The surface covered by the binder lay mostly across the β-strands of a cupin domain-containing protein from Actinomycetes, with loops and the end of a helix around its edge. It combined small and aliphatic side chains with several arginines, histidines and a loop aspartate. The binder was a helical miniprotein of 82 residues that met this surface mainly through its second and third helices.

Target sequence: MTGGRTDEVVDLFELAERLVAELAEHAAGRTARTVVSGSSLRTVVIALKEGTELAEHDAPTAGTLYCLSGRVSLDSGDRSQELGPGQLLPIPSVRHSVRAHADSAVLLTVALR

Starting binder sequence: DDVVEEALRKAREIYRRYGNSPEAMDALFKLMDEYWDRLKEALGGDVNLVYEVYMIFIDFINDGDYERALRELREAIERRRR

Modelled complex:
Amino acid sequence: MTGGRTDEVVDLFELAERLVAELAEHAAGRTARTVVSGSSLRTVVIALKEGTELAEHDAPTAGTLYCLSGRVSLDSGDRSQELGPGQLLPIPSVRHSVRAHADSAVLLTVALR
Amino acid sequence: DDVVEEALRKAREIYRRYGNSPEAMDALFKLMDEYWDRLKEALGGDVNLVYEVYMIFIDFINDGDYERALRELREAIERRRR
Repeated sequence: MTGGRTDEVVDLFELAERLVAELAEHAAGRTARTVVSGSSLRTVVIALKEGTELAEHDAPTAGTLYCLSGRVSLDSGDRSQELGPGQLLPIPSVRHSVRAHADSAVLLTVALR
Repeated sequence: DDVVEEALRKAREIYRRYGNSPEAMDALFKLMDEYWDRLKEALGGDVNLVYEVYMIFIDFINDGDYERALRELREAIERRRR
């Protein structure tokens, strides 16, 4: 068992709210907190101020982006896909970036194996 | 791996400067953007392993435990070689 424990209940909306509030008190535009840190799967909550982005990266074999609050888009090649609260998008198998259109929090899940 | 440990040392300097803070995490994201292609090459093109490294670094910024981060990185790389 590493970092975020898989046998403990995590209130993701509460965590998202705290991270967004934390950012409002700082000049930095992004912060993150590990939720699950397993060797086969990891999840992270990432909070973003309006107008910031996660830079373009290669796609993992399998992953999802879930919007906990705010509004983000996942941009990949010719495509831009918006997510609002409660919406989940499987990460496409192409290079992609994520941009916040409001102060937002997302849950990133990556399958490592 | 020299590139992975180089990046971890830079992440440690970020933590020393900013602690567990949004400034540290934002700086880490910038560091990882800088290192992404170098890490991918060093890790044999294994994108999932690059994500694992990146997420271990996020954990490191959350608690500052350099020795745990280094151990986890080495274990992740060793699992790949099997």

All structures here were computed, and each effect reflects a model's assessment of the predicted interface rather than a measurement. Every mutant carried two substitutions in the binder and was compared with the baseline, the best design up to that point.

The first mutant was Asp37→Ala/Tyr51→Glu. Asp37 had sat near the like charge of the target's Asp58, while Tyr51, on helix 3, had hydrogen-bonded to the Asp58 backbone and rested against Pro60 and Val110. The predicted effect was negative. Ala37 made no lasting contact, and Glu51 lost the tyrosine's interactions and lay near the target's Glu56. Trading an aromatic ring on a nonpolar patch for a carboxylate beside another acid probably outweighed any relief at position 37.

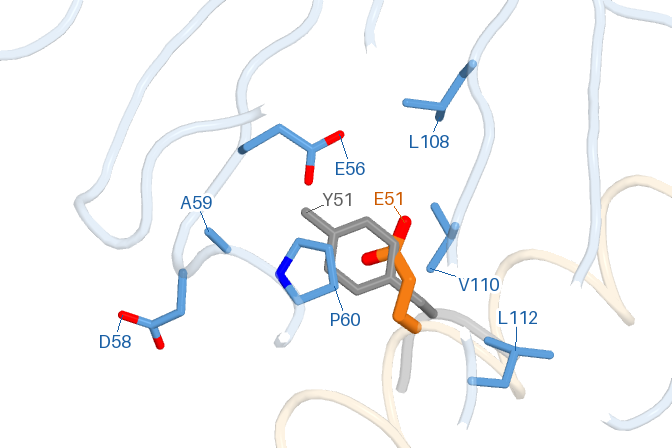
Tyr51→Glu near the target's Glu56, Pro60 and Val110, with the old side chain gray, the new one orange and target residues blue. These views use one predicted model apiece and draw its polar contacts as dashes; the text follows the consensus of the predictions, so the two can differ.

In Met25→Tyr/Val47→Ile, the methionine had lain against the target's Thr31 and Ala32, and the valine against its Asp58. This pair was predicted to be neutral, so the starting design remained the baseline. Both larger side chains kept the same partners, suggesting room for extra bulk but little reward for it.

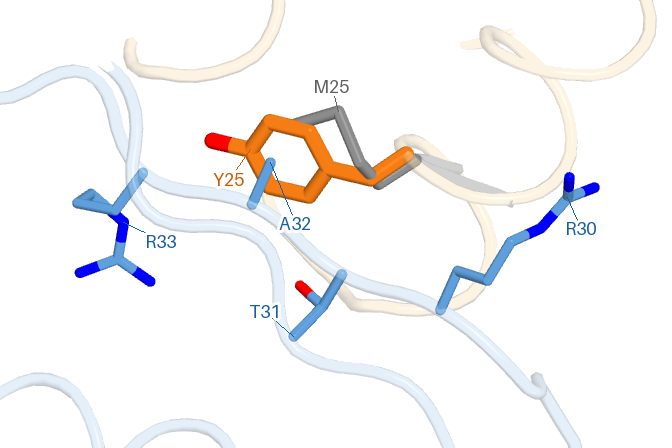
Met25→Tyr beside the target's Thr31 and Ala32.

Glu52→Lys/Ile58→Leu altered two residues of helix 3. Glu52 had touched the target's Leu112 and formed a salt bridge with Arg113, and Ile58 had contacted Val44. The mutant was predicted to diminish binding. Leu58 still reached Val44 and Lys52 still reached Leu112, but the salt bridge was gone. Placing a positive charge near the target's arginines was the likelier cause, although it was not tested alone.

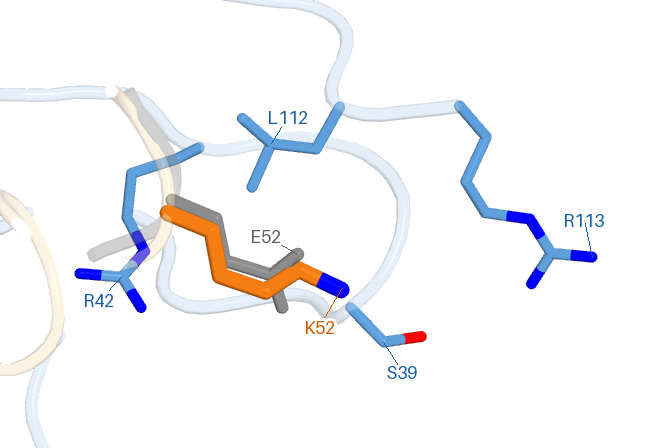
Glu52→Lys with the target's Arg42, Leu112 and Arg113.

Lys30→Asp/Asp33→Glu lay on helix 2, where Lys30 had only grazed the target's Arg30 and Asp33 had hydrogen-bonded to its His57. The predicted effect was positive, and this mutant became the baseline. Both new carboxylates formed salt bridges with Arg30, and Glu33 also met Ala55 and hydrogen-bonded to its backbone. The binder's Tyr51 picked up a hydrogen bond to His57. Removing a positive charge and surrounding the arginine with acids plausibly explained the gain, though the credit belonged to the pair.

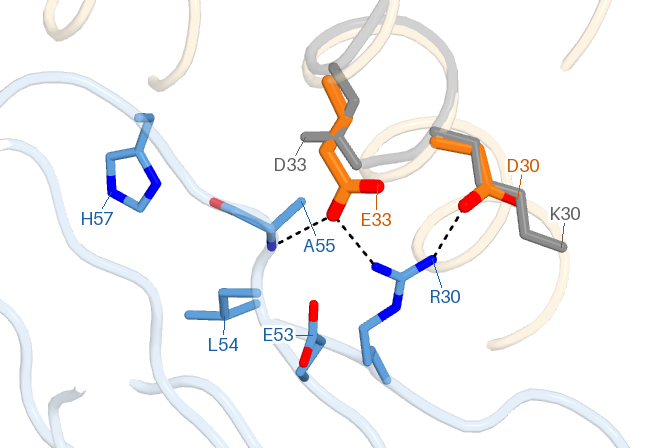
Lys30→Asp/Asp33→Glu around the target's Arg30, Ala55 and His57.

Next came Lys40→Arg/Arg68→Lys. Lys40 had formed a salt bridge with the target's Asp58, whereas Arg68, on helix 4, had no regular partner. Predicted binding was essentially unchanged. Arg40 kept the bridge but came near the target's Arg95, and Lys68 stayed clear of the interface. Either basic side chain seemed able to serve Asp58.

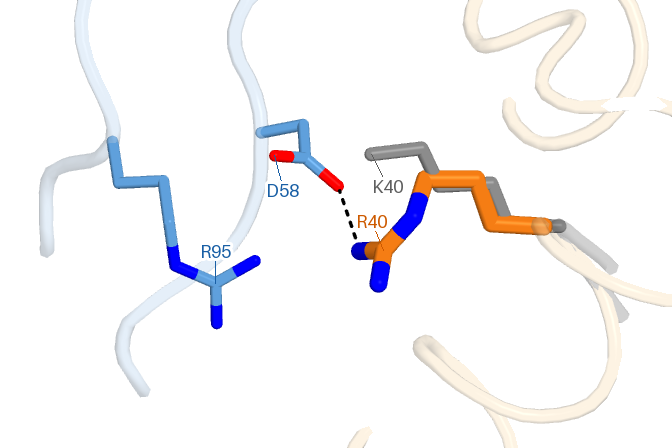
Lys40→Arg with the target's Asp58 and Arg95.

In Phe29→Tyr/Arg79→Ala, the phenylalanine had nestled among the target's Arg30, Ala32, Ile46 and Leu54, and the arginine had just brushed Ser39. The substitutions were predicted to be neutral and were not kept. Tyr29 retained the ring's partners except Ile46, while Ala79 made no steady contact. The site apparently accepted an added hydroxyl as long as the ring remained.

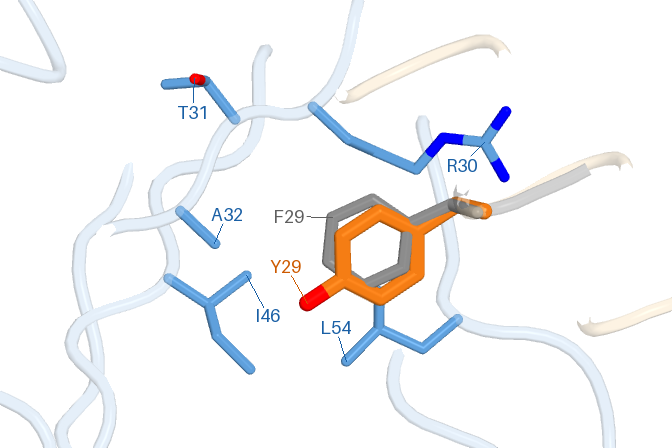
Phe29→Tyr among the target's Arg30, Ala32, Ile46 and Leu54.

Pro22→Gln/Asp26→Asn changed the beginning of helix 2. Pro22 had leaned on the target's Glu22 and His26. Asp26 had contacted Ala28, hydrogen-bonded to the Gly29 backbone and formed a salt bridge with Arg30. The combination was predicted to be deleterious. Gln22 added a hydrogen bond to Glu22, and Asn26 hydrogen-bonded to Arg30 but lost the salt bridge and the bond to Gly29. The cost could have come from the missing charge or from removing a proline, whose rigidity often suits the start of a helix.

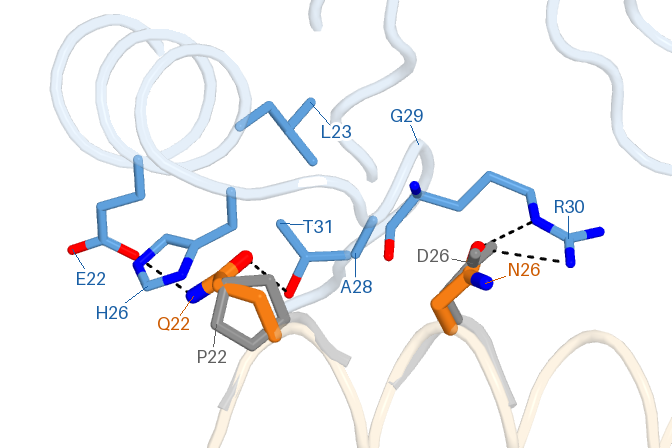
Pro22→Gln/Asp26→Asn near the target's Glu22, His26 and Arg30.

Ile58→Val/Arg68→Ser shortened an isoleucine that had touched the target's Val44 and an arginine without a steady partner. The predicted effect was negligible. Val58 lost Val44 and only skimmed Ala32 and Thr34, and Ser68 found no partner. The binder's contact from position 58 to Val44 therefore seemed to contribute little.

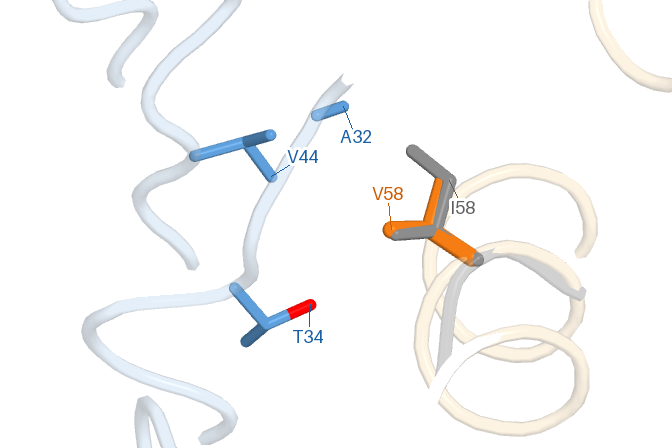
Ile58→Val with the target's Ala32, Thr34 and Val44.

In Asn48→Phe/Arg68→Lys, the asparagine had hydrogen-bonded to both the backbone and side chain of the target's Thr61, while the arginine lay away from the interface. This mutant was predicted to diminish binding sharply. Phe48 lay against Thr61, Leu112 and Arg113, but could make neither hydrogen bond. Because Arg68→Lys had already appeared in a neutral mutant, the phenylalanine was the probable cause. Added nonpolar contact seemed a poor exchange for a small, well-placed polar group.

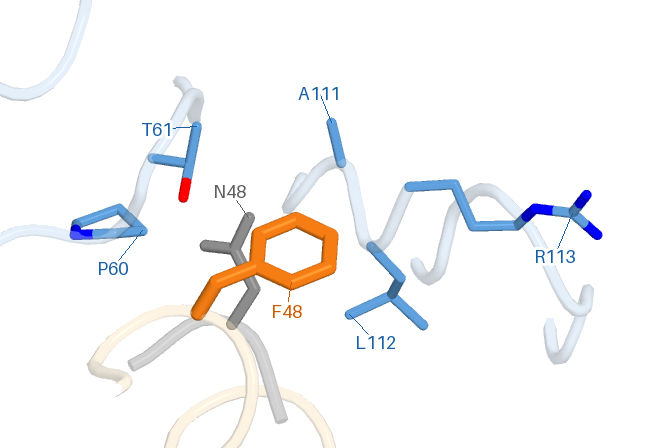
Asn48→Phe beside the target's Thr61, Leu112 and Arg113.

Asp26→Phe/Arg80→Leu removed the aspartate's polar links to the target's Gly29 and Arg30, along with a hydrogen bond from Arg80 to the Leu112 backbone. The predicted effect was negative. Phe26 spread over the target's Leu23, His26, Gly29 and Arg30, and Leu80 made no lasting contact. The binder's Pro22, Glu23 and Met25 each lost a contact, so the bulky ring may have unsettled this end of helix 2, though the loss at position 80 could also have mattered.

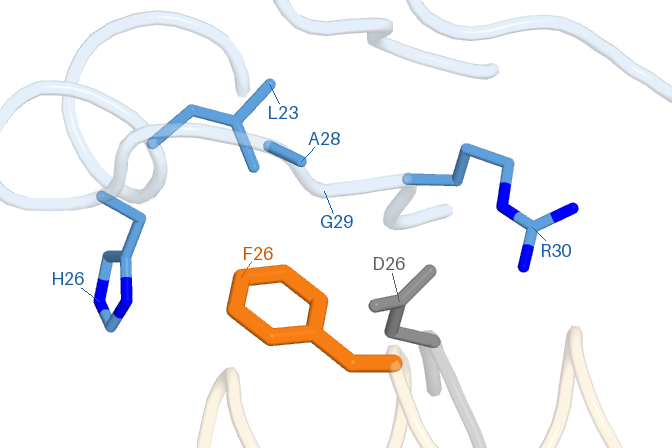
Asp26→Phe with the target's Leu23, His26, Gly29 and Arg30.

Phe29→Ser/Glu52→Asp shrank the ring that sat on the target's Ala32, Ile46 and Leu54, and shortened the glutamate that touched Leu112. The pair was predicted to be strongly deleterious. Ser29 reached only Arg30, whereas Asp52 kept Leu112 and gained a salt bridge with Arg42. Leaving the hydrophobic patch uncovered was the most plausible explanation, consistent with the earlier tolerance of tyrosine, but the two substitutions were not separated.

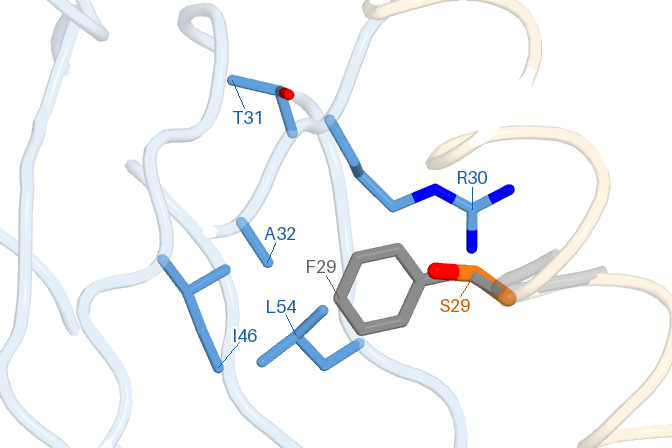
Phe29→Ser facing the target's Ala32, Ile46 and Leu54.

In Glu33→Asp/Asp37→Gln, Glu33 had engaged the target's Arg30 and Ala55, and Asp37 had been close to the like charge of Asp58. The substitutions were predicted to diminish binding. Asp33 returned to His57 and gave up both of the glutamate's partners, the binder's Tyr51 lost its hold on His57, and Gln37 made only faint contact with Asp58 and Arg95. The glutamate's extra methylene probably supplied useful reach. Neither mutant that removed the charge at position 37 had helped, although each carried another change.

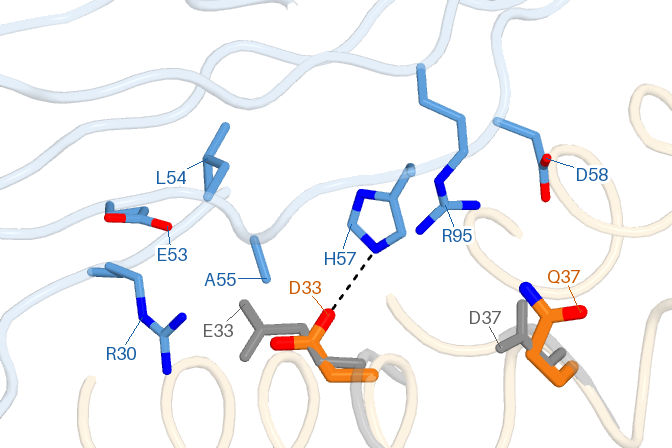
Glu33→Asp/Asp37→Gln with the target's Arg30, Ala55, His57 and Asp58.

Asp59→Glu/Asn62→Glu lay toward the end of helix 3. Asp59 had hydrogen-bonded to the target's Thr34 and formed a salt bridge with Arg42, while Asn62 had only glancing contact with Arg33. This mutant was predicted to boost binding and became the baseline. Glu59 formed salt bridges with Arg5 and Arg42 and a hydrogen bond with Ser37. Glu62 settled against Arg33 and Thr34, hydrogen-bonding to the threonine's backbone and side chain. The longer side chains appeared to reach this polar stretch more fully.

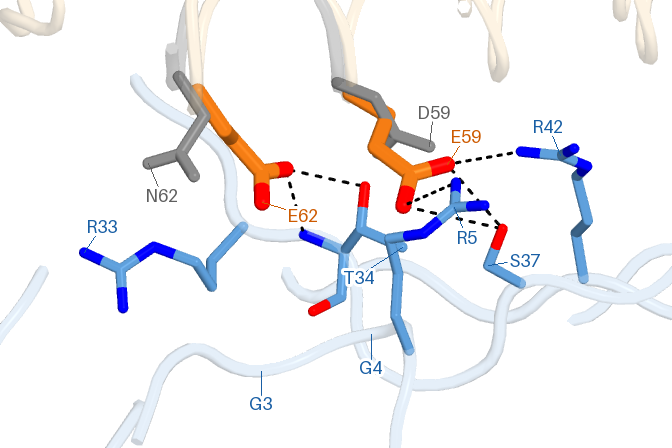
Asp59→Glu/Asn62→Glu with the target's Arg5, Arg33, Thr34, Ser37 and Arg42.

Asp26→Asn/Arg80→Trp again neutralized the aspartate paired with the target's Arg30, and replaced an arginine that had no steady contact in this baseline. The predicted effect was neutral. Asn26 hydrogen-bonded to Arg30, and Trp80 found no partner. The charge at position 26 thus seemed dispensable here, which made Pro22→Gln the likelier source of the earlier loss, although the baselines differed.

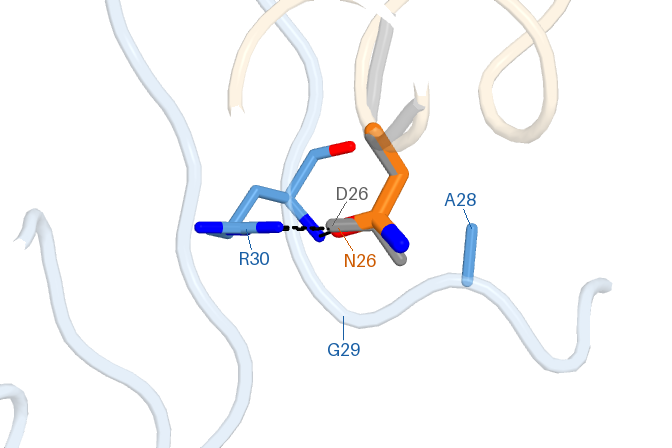
Asp26→Asn beside the target's Ala28, Gly29 and Arg30.

Ser21→Thr/Asn48→Asp changed a loop serine with no regular partner and the asparagine that held the target's Thr61. Predicted binding stayed about the same. Thr21 remained out of contact, and Asp48 preserved both hydrogen bonds, though the binder's Glu52 lost its salt bridge to Arg113. Set beside the phenylalanine result, this suggested that size and hydrogen bonding mattered more than charge at position 48.

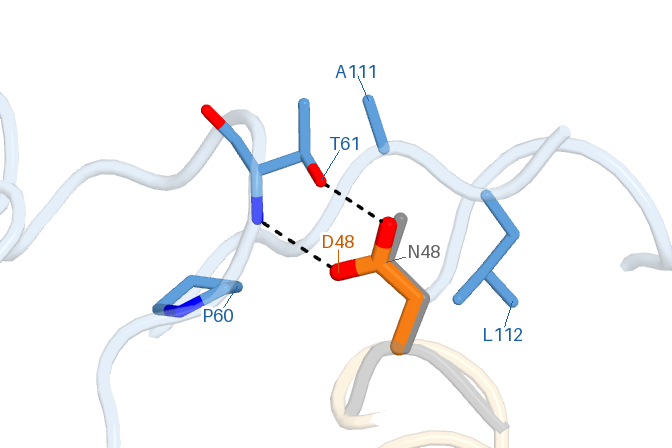
Asn48→Asp with the target's Thr61 and Leu112.

In Glu59→Lys/Arg68→His, the glutamate had linked the target's Arg5, Arg42 and Ser37, and the arginine had come near the like charge of Arg5. The pair was predicted to be neutral and was not adopted. Lys59 merely touched Thr34, and His68 made no steady contact. The contacts did not readily explain why losing the salt bridges cost so little. Relief of repulsion at position 68 may have compensated, or Glu62 may have supplied most of the earlier gain.

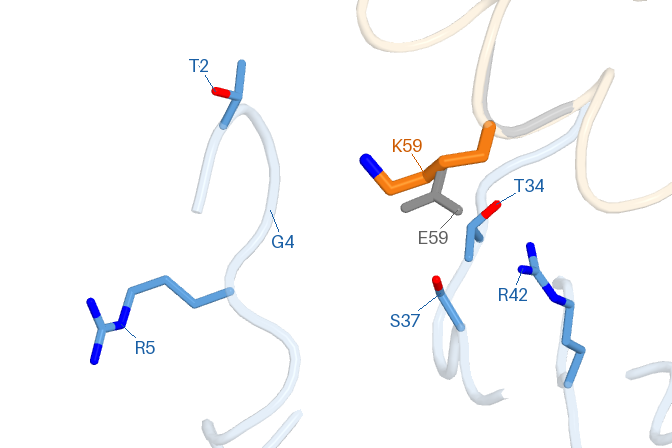
Glu59→Lys near the target's Arg5, Thr34, Ser37 and Arg42.

The best design overall carried Lys30→Asp/Asp33→Glu/Asp59→Glu/Asn62→Glu. It was predicted to bind better than the starting design, and its interface was modelled with confidence.

Final binder sequence: DDVVEEALRKAREIYRRYGNSPEAMDALFDLMEEYWDRLKEALGGDVNLVYEVYMIFIEFIEDGDYERALRELREAIERRRR

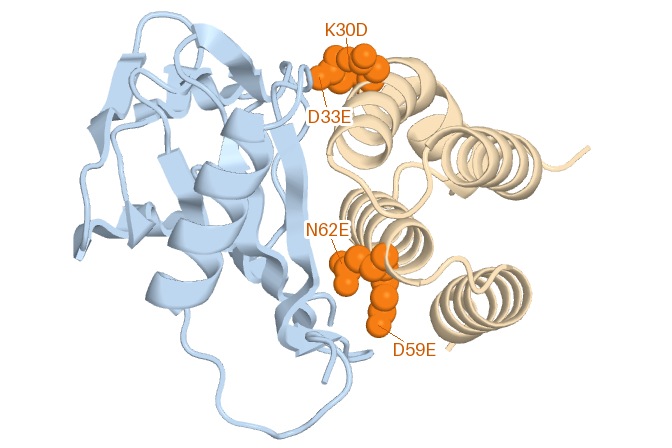
The final complex, with the target pale blue, the binder pale orange and the side chains that differ from the start as orange spheres.

Taken together, the predictions favored a binder anchored by an aromatic ring at position 29 over the target's Ala32 and Leu54, a small hydrogen-bonding residue (Asn or Asp) at 48 facing Thr61, and tyrosine at 51 against Pro60 and Val110. The binder's Met55 also covered Val44, Leu108 and Val110, but was never varied. Around these anchors, the models preferred Asp30 with Glu33 on the side facing the target's Arg30 and Ala55, and glutamates at 59 and 62, with the one beside Thr34 possibly the more important. Position 40 accepted either lysine or arginine opposite the target's Asp58, and position 26 accepted aspartate or asparagine.

The predictions argued most strongly against a bulky ring at 48 and a very small residue at 29. They also disfavored mutants with an acid at 51, lysine at 52, phenylalanine at 26, a shortened acid at 33 or glutamine in place of Pro22, although each of these came paired with another substitution.